# Reshaping a nanobody interface on a DUF86 protein

The nanobody covered a largely helical surface of its target, a DUF86 domain-containing protein from Flavobacteriales. Leucine and isoleucine side chains formed a hydrophobic patch there, bordered by loops and by polar and charged residues.

Target sequence: MKHNLGNLERINHILDAIEKIEIITENISMETFNSNMEKYLSVERLLEIIGEAANHISEEVLYDEDNSTPWKLIIGLRNILSHEYFRVDSKTIYQLATKDIVPLKKEILRIKNKLENN

Starting nanobody sequence: EVQLLESGGGEVQPGGSLRLSCAASGFTFSSYAMSWYRQAPGKQREWVSHIFANGGTYYAESVKGRFTISRDNAKNTLYLQMSSLRAEDTAVYYCARHEGALTGAFMVWGQGTLVTVKP

All structures and binding outcomes described here were predicted by computation, and none came from an assay. Residues are numbered sequentially along each chain, without an antibody numbering scheme, and belong to the binder unless marked as the target's.

At the start, the binder's CDR2 loop lay against target L73, I80 and T92, and its CDR3 loop ran past target L96 and D100. In each round, a script made one or two substitutions in the parent sequence, the best design up to that point.

## Round 1: M107E

M107, in CDR3, only grazed target S68. With M107E in place, predicted binding rose, and the variant became the parent sequence. The glutamate made no stable contact. Neighboring F106 settled against target N67 and S68, while framework residues Y37, Q44 and W109 lost contacts, so any benefit was probably indirect.

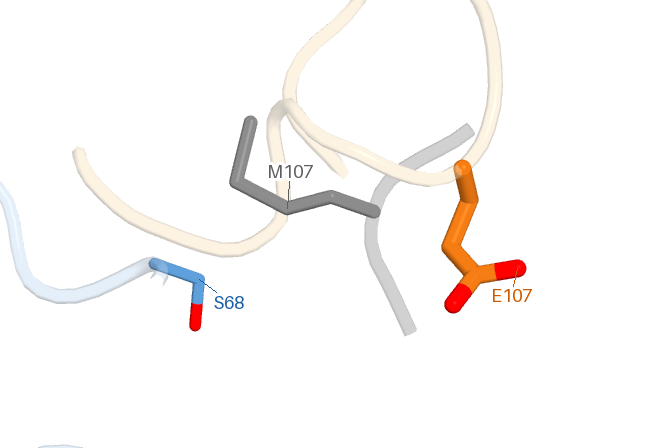
M107E near target S68, with the old side chain in gray, the new one in orange and the target residue in blue. Throughout, dashed lines are the polar contacts of just the one model drawn; some don't hold up in repeat predictions, and the text doesn't count them.

## Round 2: T103W

T103, in CDR3, rested against target P70, D100 and P103 and hydrogen-bonded to that aspartate. In the calculations, T103W appeared to boost binding, and it was carried forward. Tryptophan kept those partners, still hydrogen-bonded to target D100, and also reached target S68, T69 and L104. Its broad ring probably covered surface that threonine had left exposed.

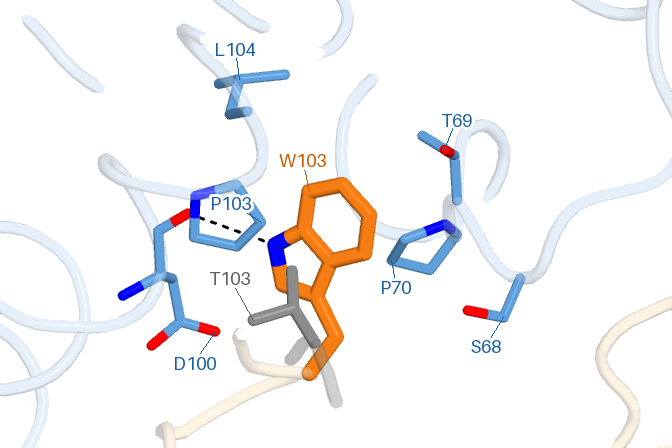
T103W with target S68, T69, P70, D100, P103 and L104.

## Round 3: A105K and E107R

In CDR3, A105 brushed target P103, and E107 had no stable partner. Together, A105K and E107R sharply reduced predicted affinity and were discarded. No reliable bound arrangement emerged. The loop may have tolerated the added bulk or positive charge poorly, but the two effects could not be separated.

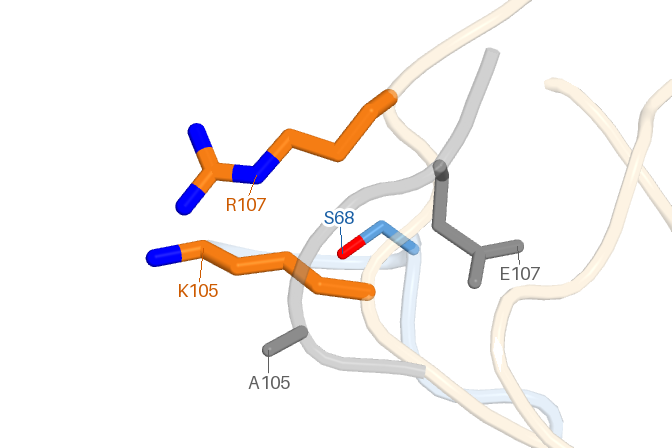
A105K and E107R with target S68.

## Round 4: H50M

H50, in CDR2, lay against target L73. Against the parent sequence, H50M was predicted to give a poorer binder, so histidine stayed. Methionine still touched target L73. Elsewhere, L102 and F106 gained contacts while Q44 and W47 lost some, an exchange that did not clearly explain the decline.

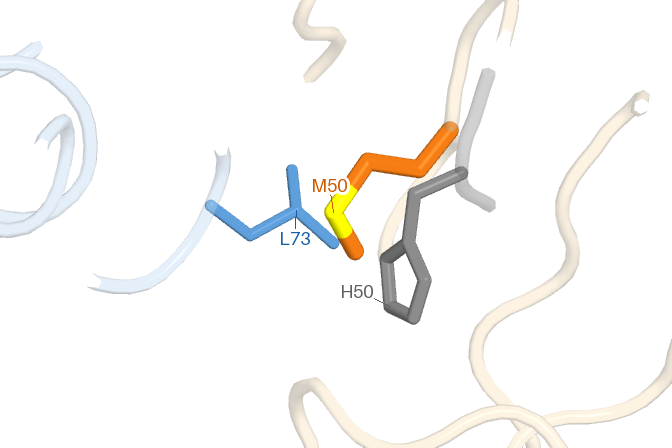
H50M beside target L73.

## Round 5: L102Q and W103L

L102 touched target L73 and L96, W103 spread across the patch around target P70, and both backbones bonded to target D100. The computed binding outlook for L102Q with W103L was strongly negative, and neither was kept. The complex could not be modelled with confidence. Making one hydrophobic residue polar while shrinking its neighbor plausibly undermined CDR3 packing, though neither could be blamed alone.

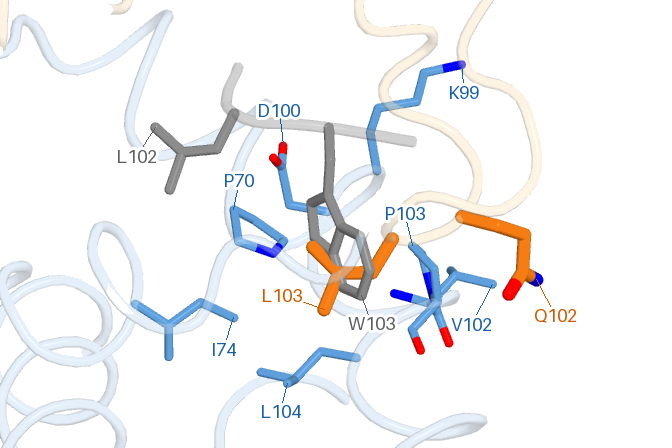
L102Q and W103L laid onto the parent's pose, near target P70, I74, D100, P103 and L104.

## Round 6: W103I

W103 stretched from target S68 and T69 across to target P103 and L104. W103I was predicted to make the nanobody bind worse and was dropped. Isoleucine picked up target I74 but lost target S68, T69 and the hydrogen bond to the backbone of target D100. Hydrophobicity alone apparently did not make up for the shorter reach.

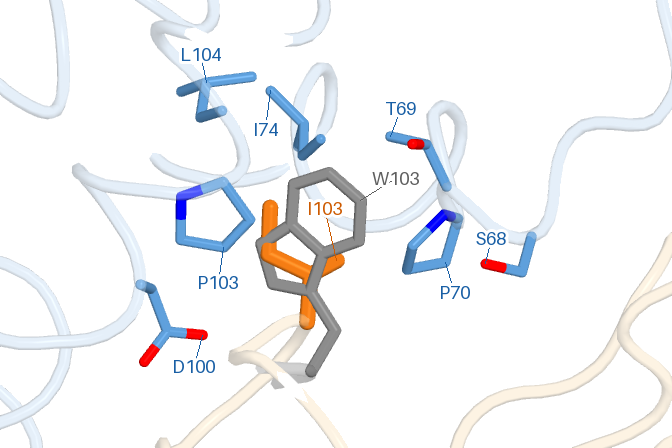
W103I with target S68, T69, P70, I74, D100, P103 and L104.

## Round 7: A53D

A53, in CDR2, made no lasting contact with the target. With A53D in place, predicted binding stayed about level, and the parent sequence was retained. The aspartate formed a salt bridge with target K91. Surface ion pairs often barely repay the cost of shedding water, which may have been the case here.

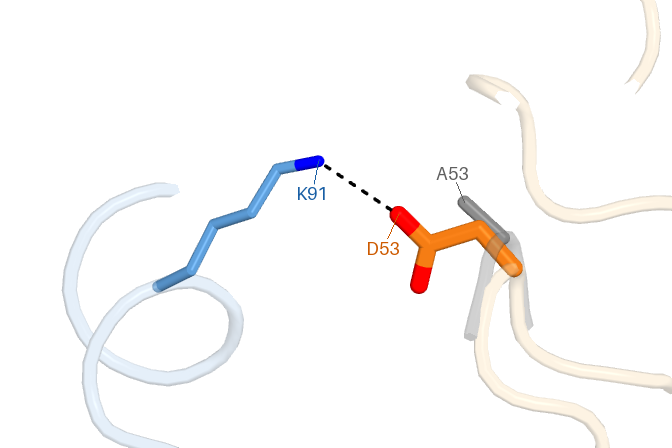
A53D with target K91.

## Round 8: A101G

A101, in CDR3, sat against target L96 and bonded through its backbone to target D100. In the calculations, A101G appeared to compromise binding severely, so alanine stayed. Glycine only skimmed target T92, Q95, L96 and D100, and the binder shifted on the surface. Losing the methyl group probably both removed packing and loosened the loop.

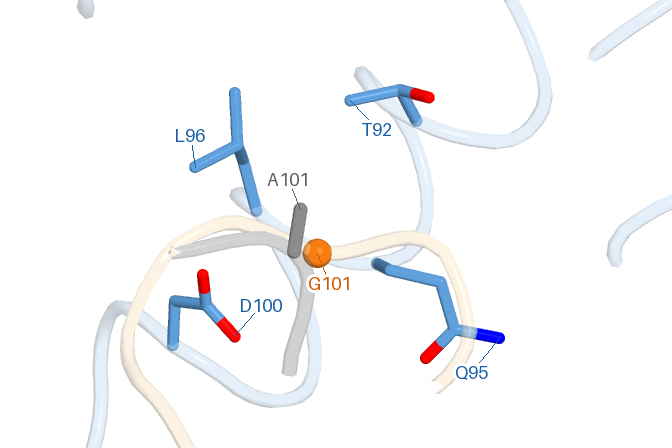
A101G with target T92, Q95, L96 and D100.

## Round 9: G104Y

G104, in CDR3, made only glancing contact with target P103. The G104Y substitution greatly reduced predicted affinity and was rejected. Tyrosine touched that proline just as lightly, so the contacts offered no explanation. The loop may have needed a backbone conformation that glycine adopts more easily than other residues.

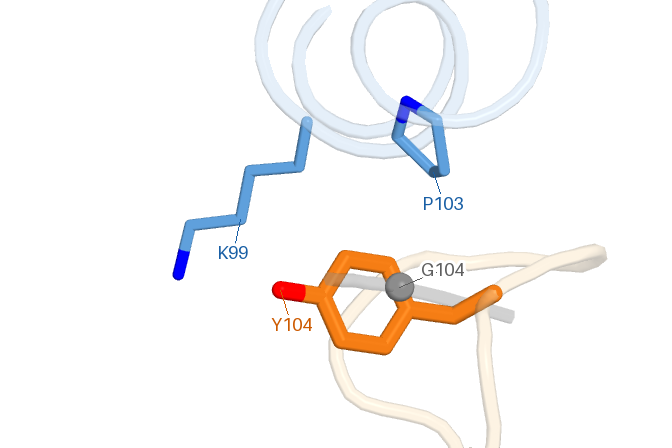
G104Y with target K99 and P103.

## Round 10: F52S and W103N

F52, in CDR2, leaned on target I80 and T92, while W103 covered the patch around target P70 and L104. Against the parent sequence, F52S with W103N was predicted to give a far poorer binder, and both were discarded. No trustworthy complex was obtained. Exchanging two aromatic rings for small polar groups probably removed much buried surface, in unknown shares.

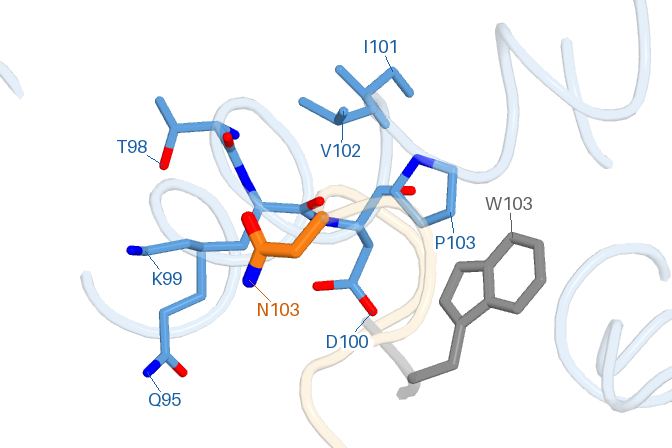
W103N laid onto the parent's pose, near target K99, D100, V102 and P103.

## Round 11: N54S

N54, in CDR2, lay just within reach of target R87 and D89. The computed binding outlook for N54S was strongly negative, so asparagine remained. Serine made similarly faint contact with target D89 and T92. So small a change in contacts did not account for so large a loss.

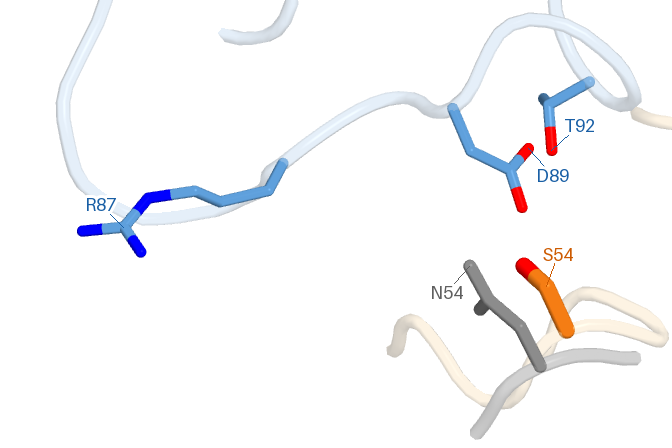
N54S with target R87, D89 and T92.

## Round 12: A105W

A105 sat at the fringe of the interface, by target P103. A105W was predicted to make the nanobody bind much worse and was not kept. Tryptophan pressed against target V102 and P103, but H50 lost its contact with target L73. Bulk at the rim may have disturbed the fit at the center.

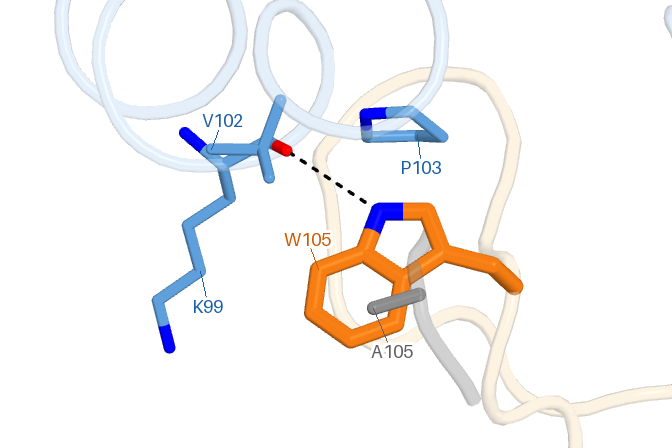
A105W with target K99, V102 and P103.

## Round 13: S31D and Y59D

Neither S31 in CDR1 nor Y59 in CDR2 had a consistent target partner. With S31D and Y59D in place, predicted binding rose, and both entered the parent sequence. Neither aspartate made a stable contact, but Y58 gained packing against target N79, and L102 against target L77. Subtle loop adjustment or attraction to the target's basic residues may have helped, and neither substitution could be credited alone.

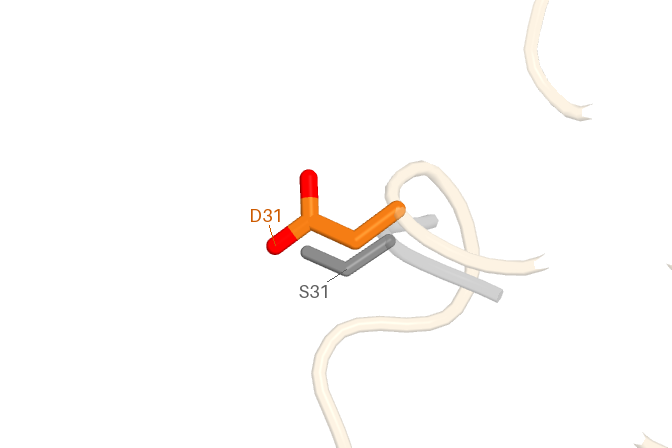
S31D, with no target residue close enough to be drawn.

## Round 14: W103F

W103 now contacted target T69, P70, I74, D100, P103 and L104. In the calculations, W103F appeared to compromise binding, and it was set aside. Phenylalanine lost target T69 and P103, along with the hydrogen bond to the backbone of target D100. The smaller ring apparently spanned too little of the patch.

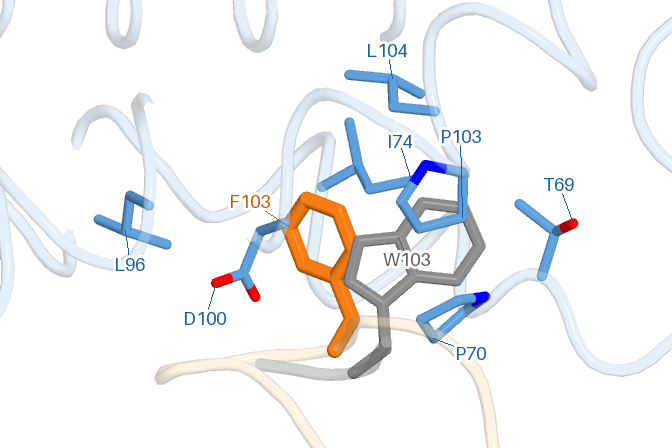
W103F with target T69, P70, I74, L96, D100, P103 and L104.

## Round 15: Y58F and L102D

Y58, in CDR2, lay across target L73, G76, N79 and I80 and hydrogen-bonded to that asparagine. L102 nestled among target L73, L77 and L96. Together, Y58F and L102D sharply reduced predicted affinity and were rejected. The binder could not be placed reliably. Burying a charge among leucines seemed the likelier cause, but loss of the tyrosine hydroxyl was not tested separately.

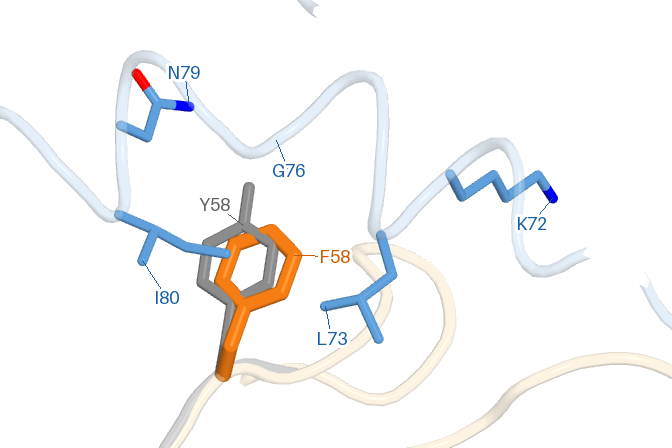
Y58F laid onto the parent's pose, with target K72, L73, G76, N79 and I80.

## Round 16: A101F

The methyl group of A101 met target L96. Against the parent sequence, A101F was predicted to give a far poorer binder, and alanine again stayed. Phenylalanine kept the backbone bond to target D100 and added target I80 and T92, but F52 lost target T92 and Y58 lost packing on target N79. The ring probably crowded CDR2 out of space it already used.

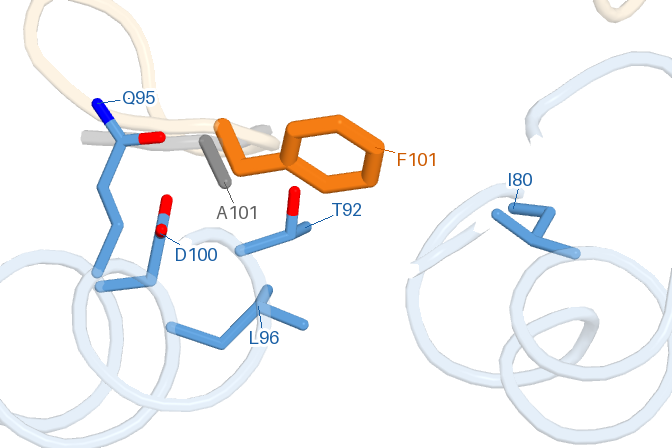
A101F with target I80, T92, Q95, L96 and D100.

## Round 17: Y58V and A105V

Y58 covered the target helix from L73 to I80, whereas A105 scarcely reached target P103. The computed binding outlook for Y58V with A105V was strongly negative, and the pair was dropped. V58 retained only target I80, V105 met target V102 and P103, and H50 lost target L73, as it had with A105W. Lost coverage at 58, added bulk at 105, or both could have been responsible.

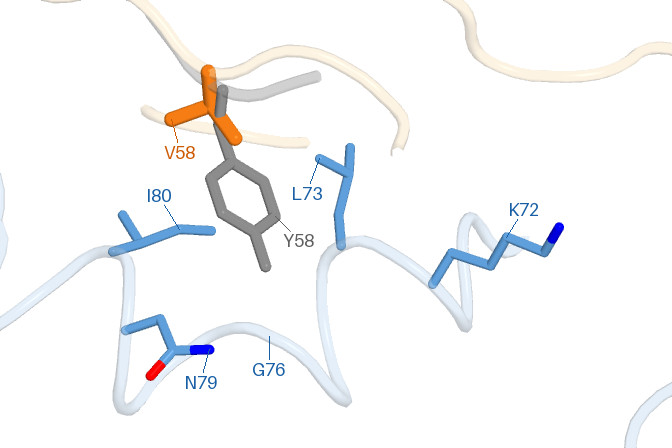
Y58V with target K72, L73, G76, N79 and I80.

## Round 18: H50L and Y58I

H50 and Y58 both touched target L73, and Y58 also bonded to target N79. H50L with Y58I was predicted to make the nanobody bind much worse, so neither was kept. Both new residues touched target L73, and I58 also met target G76, L77 and I80. However, target N79 was released, and W103 lost its bond to the backbone of target D100. Aliphatic side chains seemed poor replacements for this pair of polar rings.

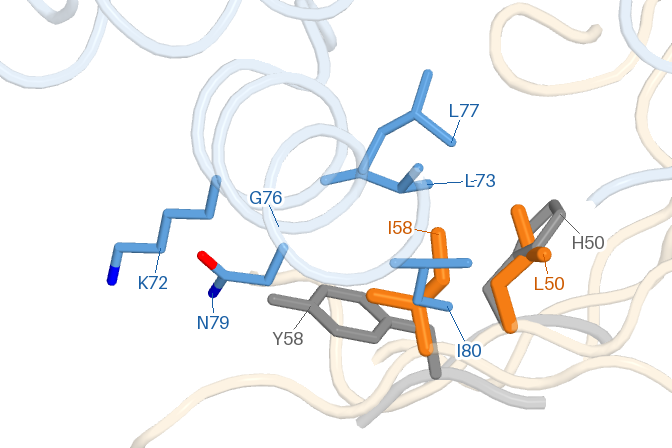
H50L and Y58I with target K72, L73, G76, L77, N79 and I80.

## Round 19: W103Y

W103 lay against target T69, P70, I74, D100, P103 and L104. With W103Y in place, predicted binding rose, and the substitution was adopted. Tyrosine kept all those partners and its own backbone bond to target D100, though not the bond to that residue's backbone.

Elsewhere, F52 traded target F86 for target V88, and N54 engaged target D89 and the backbone of target R87, while Q44 and Y58 gave up some packing. The hydroxyl may have supplied reach that phenylalanine lacked, with a ring slimmer than tryptophan's letting CDR2 settle.

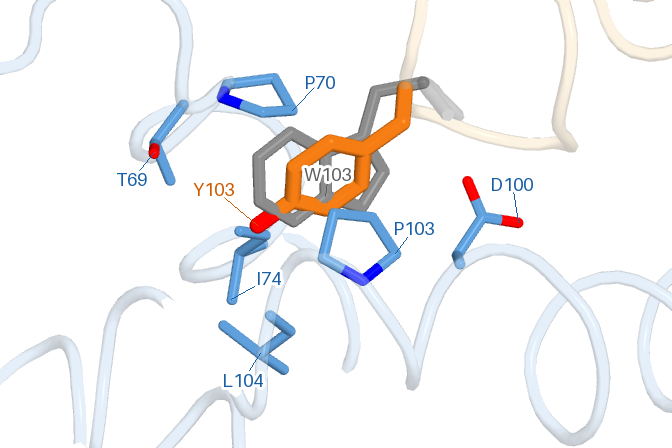
W103Y with target T69, P70, I74, D100, P103 and L104.

## The design carrying S31D, Y59D, T103Y and M107E

The best design overall came from round 19. It was predicted to bind far better than the starting nanobody, and its interface was modelled with confidence. In this complex, D31 formed a salt bridge with target K91 that had not appeared when the aspartate was introduced.

Final nanobody sequence: EVQLLESGGGEVQPGGSLRLSCAASGFTFSDYAMSWYRQAPGKQREWVSHIFANGGTYDAESVKGRFTISRDNAKNTLYLQMSSLRAEDTAVYYCARHEGALYGAFEVWGQGTLVTVKP

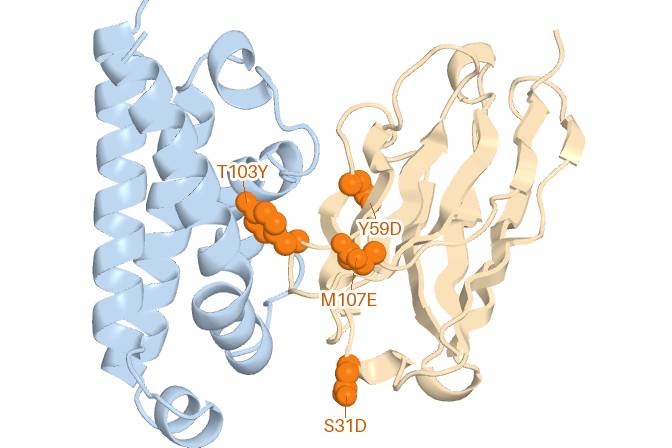
The whole final complex, with the target in pale blue, the binder in pale orange and the side chains that differ from the start as orange spheres.

## What the target asked of a binder

The predictions favored a CDR3 whose backbone at positions 101 to 103 hydrogen-bonded to target D100. Position 101 suited alanine, with both glycine and phenylalanine faring far worse. Leucine at 102 fitted among target L73, I74, L77 and L96, although its polar replacements were tried only in pairs. Position 103 did best with a long aromatic side chain bearing a polar group and reaching from target T69 to L104, tyrosine ahead of tryptophan.

Beside CDR3, framework W47 and the CDR2 rings H50, F52 and Y58 covered the surface around target L73 and I80, while N54 met the target loop at R87 and D89. Acidic residues were favored at 107 and, as a pair, at 31 and 59, perhaps for indirect reasons.

The predictions argued against bulk at 104 and 105, serine at 54, and paired changes that put polar side chains in place of the hydrophobic anchors. New contacts alone were a poor guide, because a larger side chain could gain its own while costing its neighbors theirs.